The binder covers a patch of a bacterial DUF6916 domain-containing protein where a short helix leads into an acidic stretch of strand, with a loop alongside. All structures and binding changes here are a computational model's predictions rather than observations.

Target: MALSESGDKVLETCTAETFQPLLDDLFTVAAGAGLGVPLRLVQVSRAQGSPAGGRAPFRLLFLGPLAPVLPQRTYPFSHPALEPFSIFIVPLGPSDGGMRYEAVFS

Starting nanobody: QVQLVESGGGLVQPGRSLRLSCAASGYDISYYGMAWYRQAPGKQRELVASISRRGSTYYADSVKGRFTISRDNGKNTVYLQMNSLKPEDTAVYYCNVAGRRYWGQGTQVTVSS

Predicted complex (target, then binder):
Amino acid sequence: MALSESGDKVLETCTAETFQPLLDDLFTVAAGAGLGVPLRLVQVSRAQGSPAGGRAPFRLLFLGPLAPVLPQRTYPFSHPALEPFSIFIVPLGPSDGGMRYEAVFS
Amino acid sequence: QVQLVESGGGLVQPGRSLRLSCAASGYDISYYGMAWYRQAPGKQRELVASISRRGSTYYADSVKGRFTISRDNGKNTVYLQMNSLKPEDTAVYYCNVAGRRYWGQGTQVTVSS
């Protein structure tokens, strides 16, 4: 299975439980041109369950360096506990000495 | 080679307590989040509790208030204190680093009158 296919599979099957044990861990975000940007997972938030058979919505909040700011886009993420995958993230602005980013899964 | 060895399971009556231990070797758990999962027969494995490298905890709704996860980085060990056990808690319990795909044999917890 190719890395891109593995990343697609992770996104289709992941839940808040996938990321909860990874709280406070660093992910490496591939920002192009060989640049890896460390983002720390600082929050996993859940909505009420989705009994209609779909995945329950959840949200990840990451904290990264103040620079560079990653524009809103889908980026490859890596973490040793997960197969590589791509996540759409949105910068929310500086907080807590870093740049906040949000990824929403629905 | 990383090894995680679960212990402390057994057969107990409802309402009793057990304490599970997970000893790690070949791996310094102080750098990682740790979690307990369980799998009952015919069910999918589910996250029971997790503790981040910084000490933040999470509990599944079904165990909140009854179970406590803790870590002792000096002993390279993570624990699950399970109080007020119910028959629904019967499962094989596994510890794991951050949802990694490899699982040991786990430790059986059986709650039965």

Residues are numbered sequentially along each chain, without an antibody numbering scheme. Every edit is to the binder and is compared with the template, the best design so far.

## Trial 1

Problem: What does Y102→W do in CDR3?

Solution: It is predicted to improve binding and becomes the template. Tyrosine has no steady contact, whereas tryptophan packs against target P80 and A81, probably because its larger ring reaches this nonpolar loop. Binder Y32 also gains contact with target D25, though binder L47 loses target Q20 and P21.

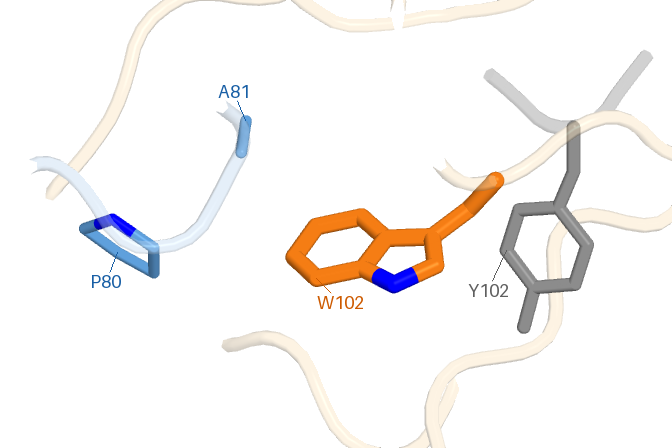
Y102→W near target P80 and A81, with the old side chain gray, the new one orange and target residues blue. Here and below, any dashes link polar atoms that lie close in one sampled model; only those that persist from model to model count as bonds in the text.

## Trial 2

Problem: How does S52→D fare in CDR2?

Solution: It is far inferior by the score. Serine lies against target L23 and D24, hydrogen-bonding to D24. The variant has no reliable placement, and repulsion between the aspartates may contribute.

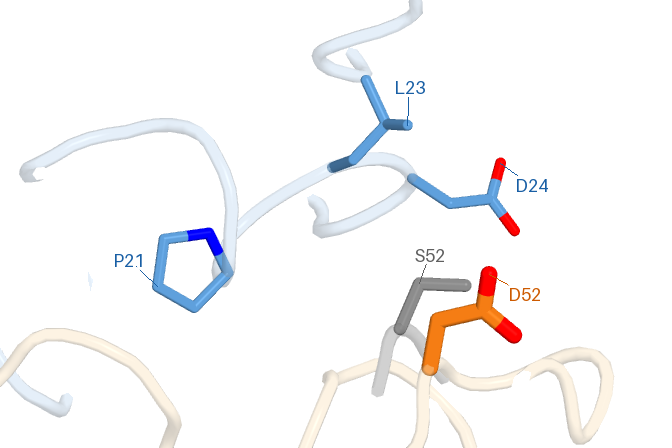
S52→D beside target P21, L23 and D24.

## Trial 3

Problem: What about S52→A?

Solution: This comes out far behind in the prediction, with no dependable pose. Alanine is small and neutral but cannot hydrogen-bond to target D24, which suggests that the serine hydroxyl itself matters.

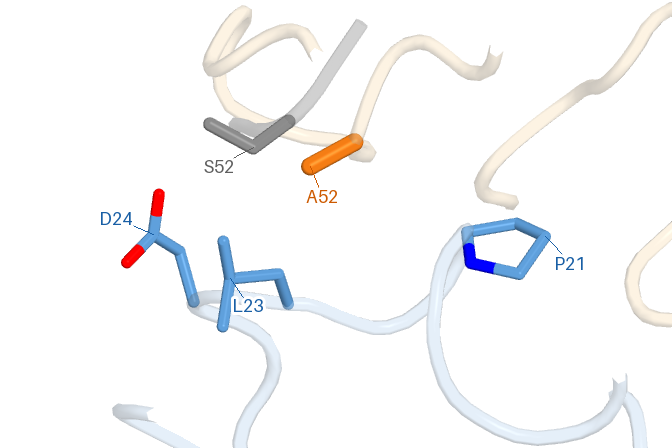
S52→A beside target P21, L23 and D24.

## Trial 4

Problem: What follows from R101→E in CDR3?

Solution: It is predicted to impair binding greatly. The template's arginine hydrogen-bonds to the backbone of target P80 and packs against A81 and L82. Glutamate cannot donate that bond and may be repelled by nearby target E83, though the model cannot place this variant confidently.

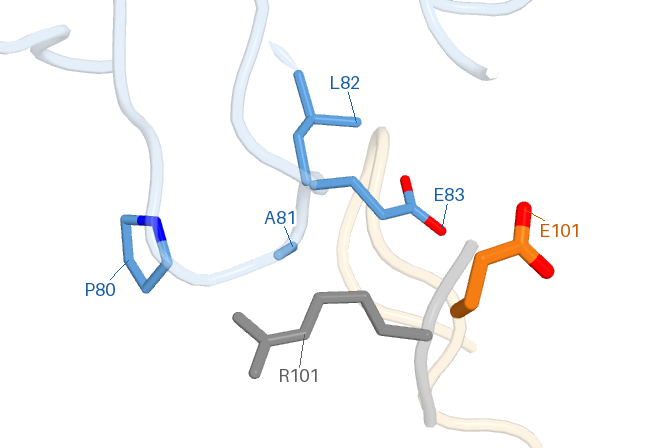
R101→E laid onto the earlier design's pose, near target P80 to E83.

## Trial 5

Problem: How does the shorter acid, R101→D, compare?

Solution: It too is far inferior by the score, and its placement is uncertain. Aspartate likely shares glutamate's drawbacks and has even less reach toward the target loop.

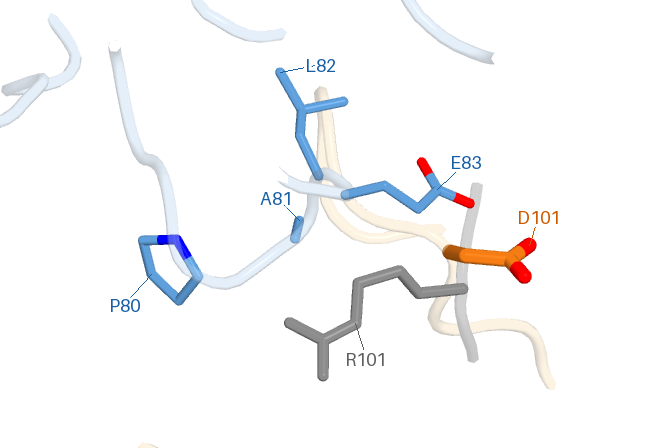
R101→D laid onto the earlier design's pose, near target P80 to E83.

## Trial 6

Problem: What happens with S56→K + G99→V, in CDR2 and CDR3?

Solution: The pair comes out far behind in the prediction. Serine only grazes target L23 and D24, and glycine has no steady partner. Lysine now packs against target L23 and valine against A81, but binder Y32 loses target D25, H79 and P80. Added bulk may displace better contacts, though neither edit can be singled out.

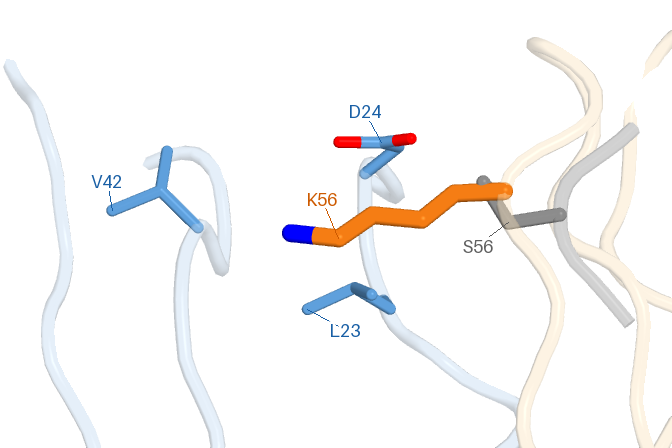
S56→K near target L23, D24 and V42.

## Trial 7

Problem: What is the effect of V97→P + A98→G in CDR3?

Solution: Together they are predicted to improve binding greatly, and both enter the template. Proline keeps valine's contact with target A81. Alanine packs against target T18 and L22, while glycine only brushes that area. Binder Y27 gains target A81 and binder L47 regains Q20 and P21, although binder R100 loses target T13 and L82. A rigid proline beside a flexible glycine may let the binder seat better, but the credit belongs to the pair.

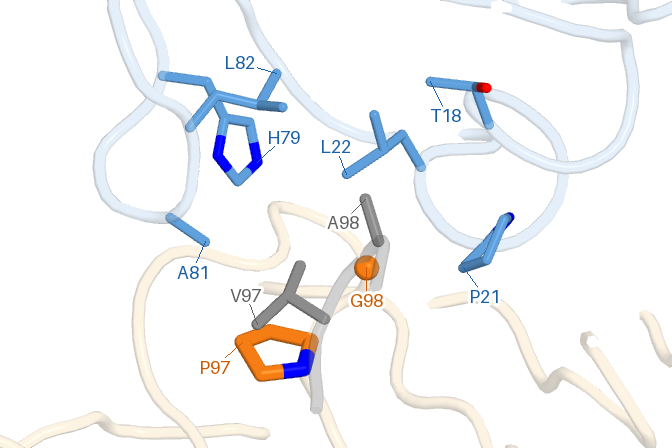
V97→P + A98→G among target T18, P21, L22, H79, A81 and L82.

## Trial 8

Problem: How does G33→P fare in CDR1?

Solution: By the score, it is far inferior. Glycine's backbone hydrogen-bonds to target D25. Proline instead packs against target P21, L22 and D25, and the binder shifts. Binder R53 gains a salt bridge to D25, but binder Y27 and Y32 lose contacts. Proline has no backbone NH, which plausibly explains the lost bond.

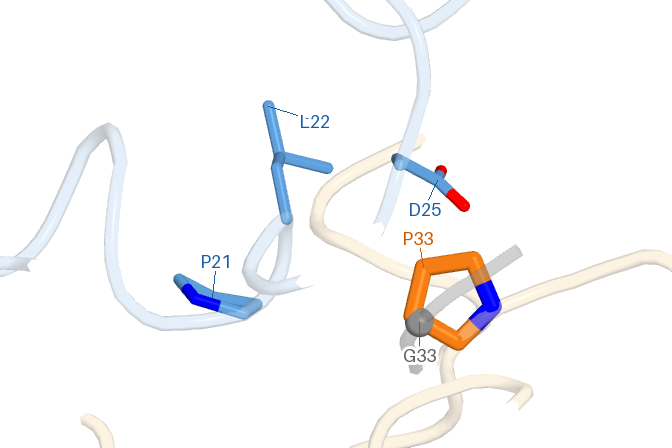
G33→P near target P21, L22 and D25.

## Trial 9

Problem: What does G99→V + R101→N do in CDR3?

Solution: It is predicted to impair binding severely. Valine packs against target L22 and L82, which glycine only skims. Asparagine holds no steady contact, giving up arginine's hold on target P80 and A81, and binder P97 and W102 also lose contacts with that loop. The new packing apparently cannot make up for these losses.

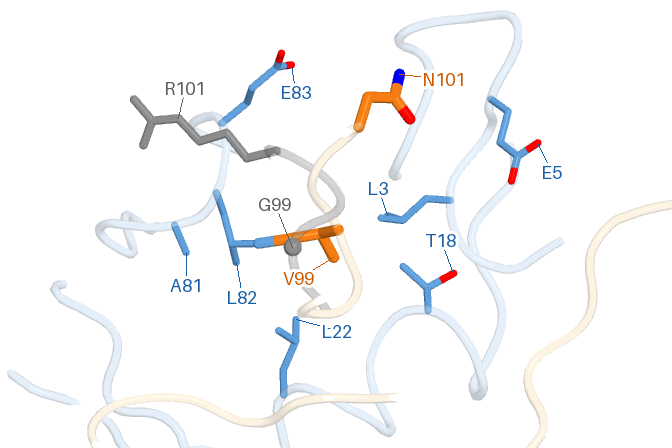
G99→V + R101→N near target L22, A81, L82 and E83.

## Trial 10

Problem: What comes of Y58→N + P97→S, in CDR2 and CDR3?

Solution: The variant falls far behind in the prediction and cannot be placed reliably. Tyrosine packs against target Q20 and R46 and hydrogen-bonds to R46, while proline rests on target A81. Both replacements offer less nonpolar surface, so either could be responsible.

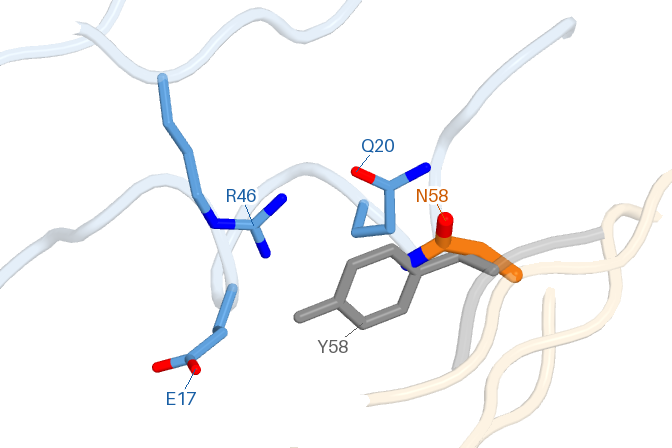
Y58→N near target E17, Q20 and R46.

## Trial 11

Problem: How does R54→N + Y58→E fare in CDR2?

Solution: It is inferior by the score. Asparagine still touches target D24 but lacks arginine's salt bridge. Glutamate keeps tyrosine's contact with target Q20 yet loses R46, despite its complementary charge. Either loss could explain the result.

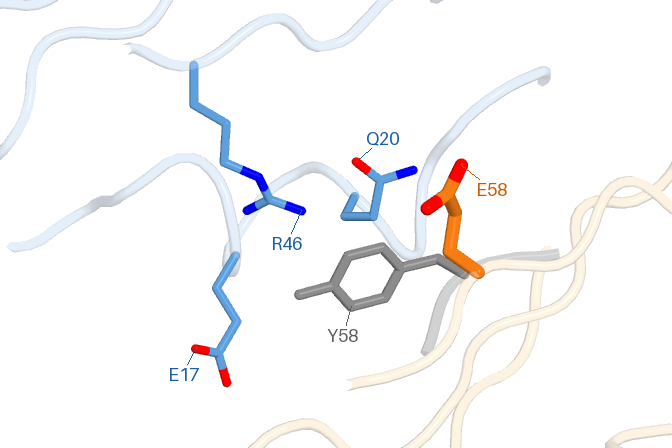
Y58→E near target E17, Q20 and R46.

## Trial 12

Problem: What about S52→Q + G98→S, in CDR2 and CDR3?

Solution: The prediction puts it far behind, without a trustworthy pose. Glutamine may be too long to reproduce serine's bond to target D24. The new serine adds a polar side chain where glycine skims target P21, L22 and L82. Their effects cannot be separated.

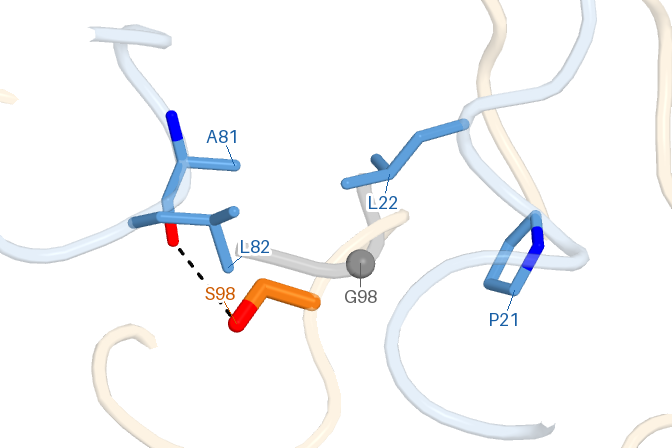
G98→S near target P21, L22, A81 and L82.

## Trial 13

Problem: What happens with S52→D + Y58→P in CDR2?

Solution: Binding is predicted to be greatly impaired, and no reliable pose emerges. The edits remove the side chains that hydrogen-bond to target D24 and R46. S52→D alone is already very costly on an earlier template, so this says little about the proline.

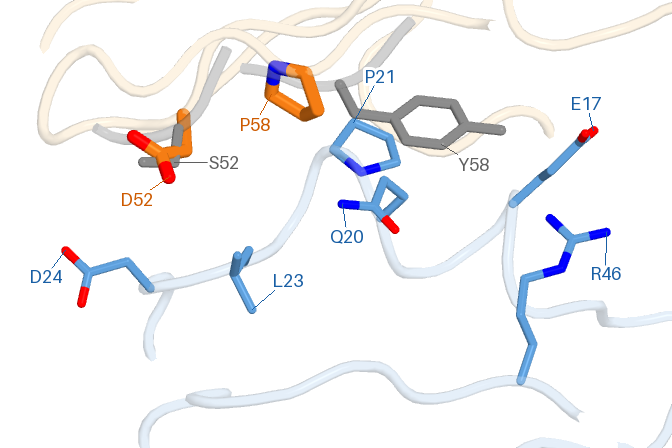
S52→D + Y58→P near target Q20, L23, D24 and R46.

## Trial 14

Problem: What does restoring the starting residues, G98→A + W102→Y, do?

Solution: It comes out behind in the prediction. Alanine packs against target L22, which glycine only brushes, and tyrosine trades tryptophan's packing on target P80 and A81 for a bond to the P80 backbone. Binder L47 loses target Q20 and P21, and binder Y58 loses its bond to target R46. The result fits trial 1's preference for tryptophan but does not isolate position 98.

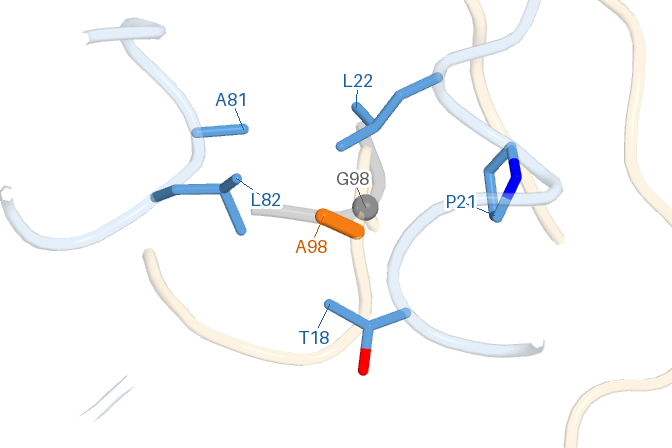
G98→A near target T18, P21, L22, A81 and L82.

## Trial 15

Problem: How does Y32→H + S50→A fare, in CDR1 and CDR2?

Solution: The pair is far inferior by the score. Histidine hydrogen-bonds to target D25 but gives up tyrosine's packing across D25, H79 and P80. Alanine keeps serine's contact with target P21. The lost packing is a plausible cause, though neither edit is tested alone.

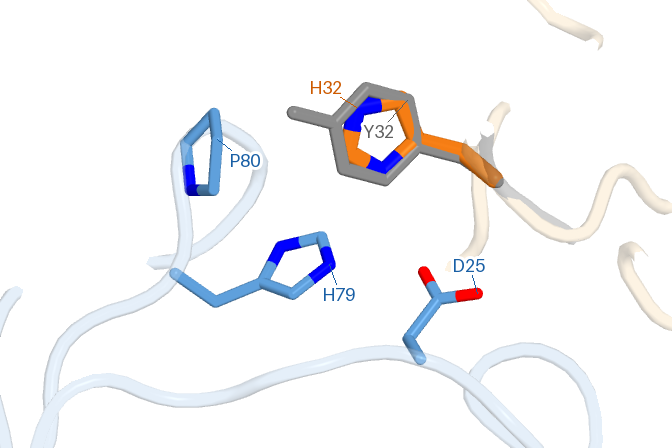
Y32→H near target D25, H79 and P80.

## Trial 16

Problem: What does R101→N do by itself?

Solution: It is predicted to impair binding. Asparagine only grazes target A81, L82 and E83 and loses arginine's bond to the P80 backbone, so arginine's reach seems to matter along with its charge. The setback is smaller than in trial 9, suggesting that G99→V adds a cost there.

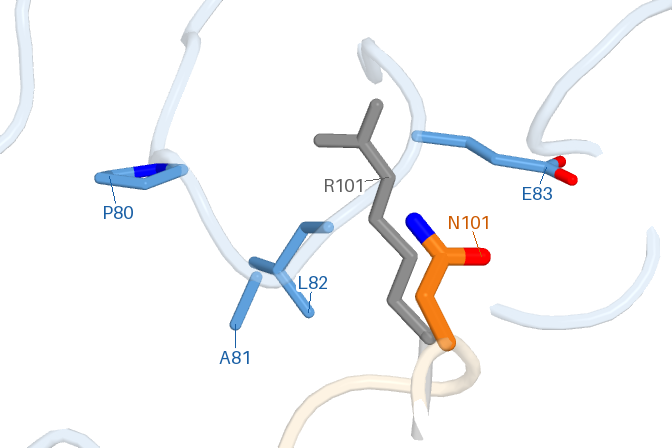
R101→N near target P80 to E83.

## What this target wants

The best design overall is the template from trial 7, carrying V97→P + A98→G + Y102→W. It is far superior to the start by the score, and its interface is modelled with confidence.

Final nanobody: QVQLVESGGGLVQPGRSLRLSCAASGYDISYYGMAWYRQAPGKQRELVASISRRGSTYYADSVKGRFTISRDNGKNTVYLQMNSLKPEDTAVYYCNPGGRRWWGQGTQVTVSS

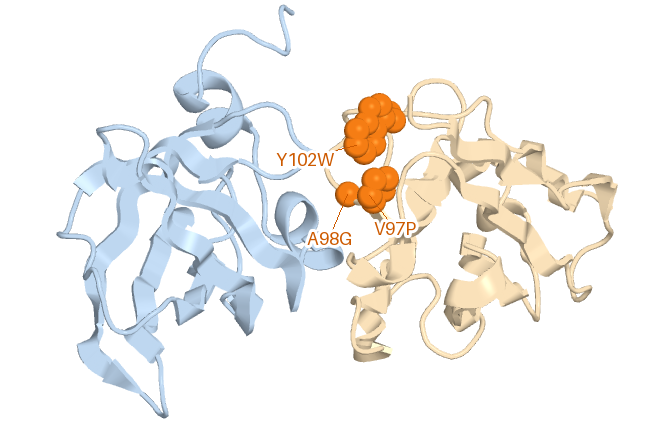
The final complex, with the target pale blue, the binder pale orange and side chains that differ from the start as orange spheres.

At target D24 and D25, the predictions favor a small hydroxyl at binder position 52 and glycine at 33, both hydrogen-bonding, with R54 supplying a salt bridge. On the target loop around P80 and A81, they favor a large aromatic at binder 102, a long, positive hydrogen-bond donor at 101, and proline at 97 paired with glycine at 98.

Binder Y32 spans the strand and loop, and binder Y58 reaches target Q20 and R46. Both tyrosines look worth keeping, although they are changed only alongside other edits. Binder A35, L47 and S50 cover target P21.

The predictions disfavor acids at binder 52 and 101, loss of the hydroxyl at 52, a short amide at 101, proline at 33 and probably valine at 99. A new local contact tends not to pay when it costs established ones elsewhere.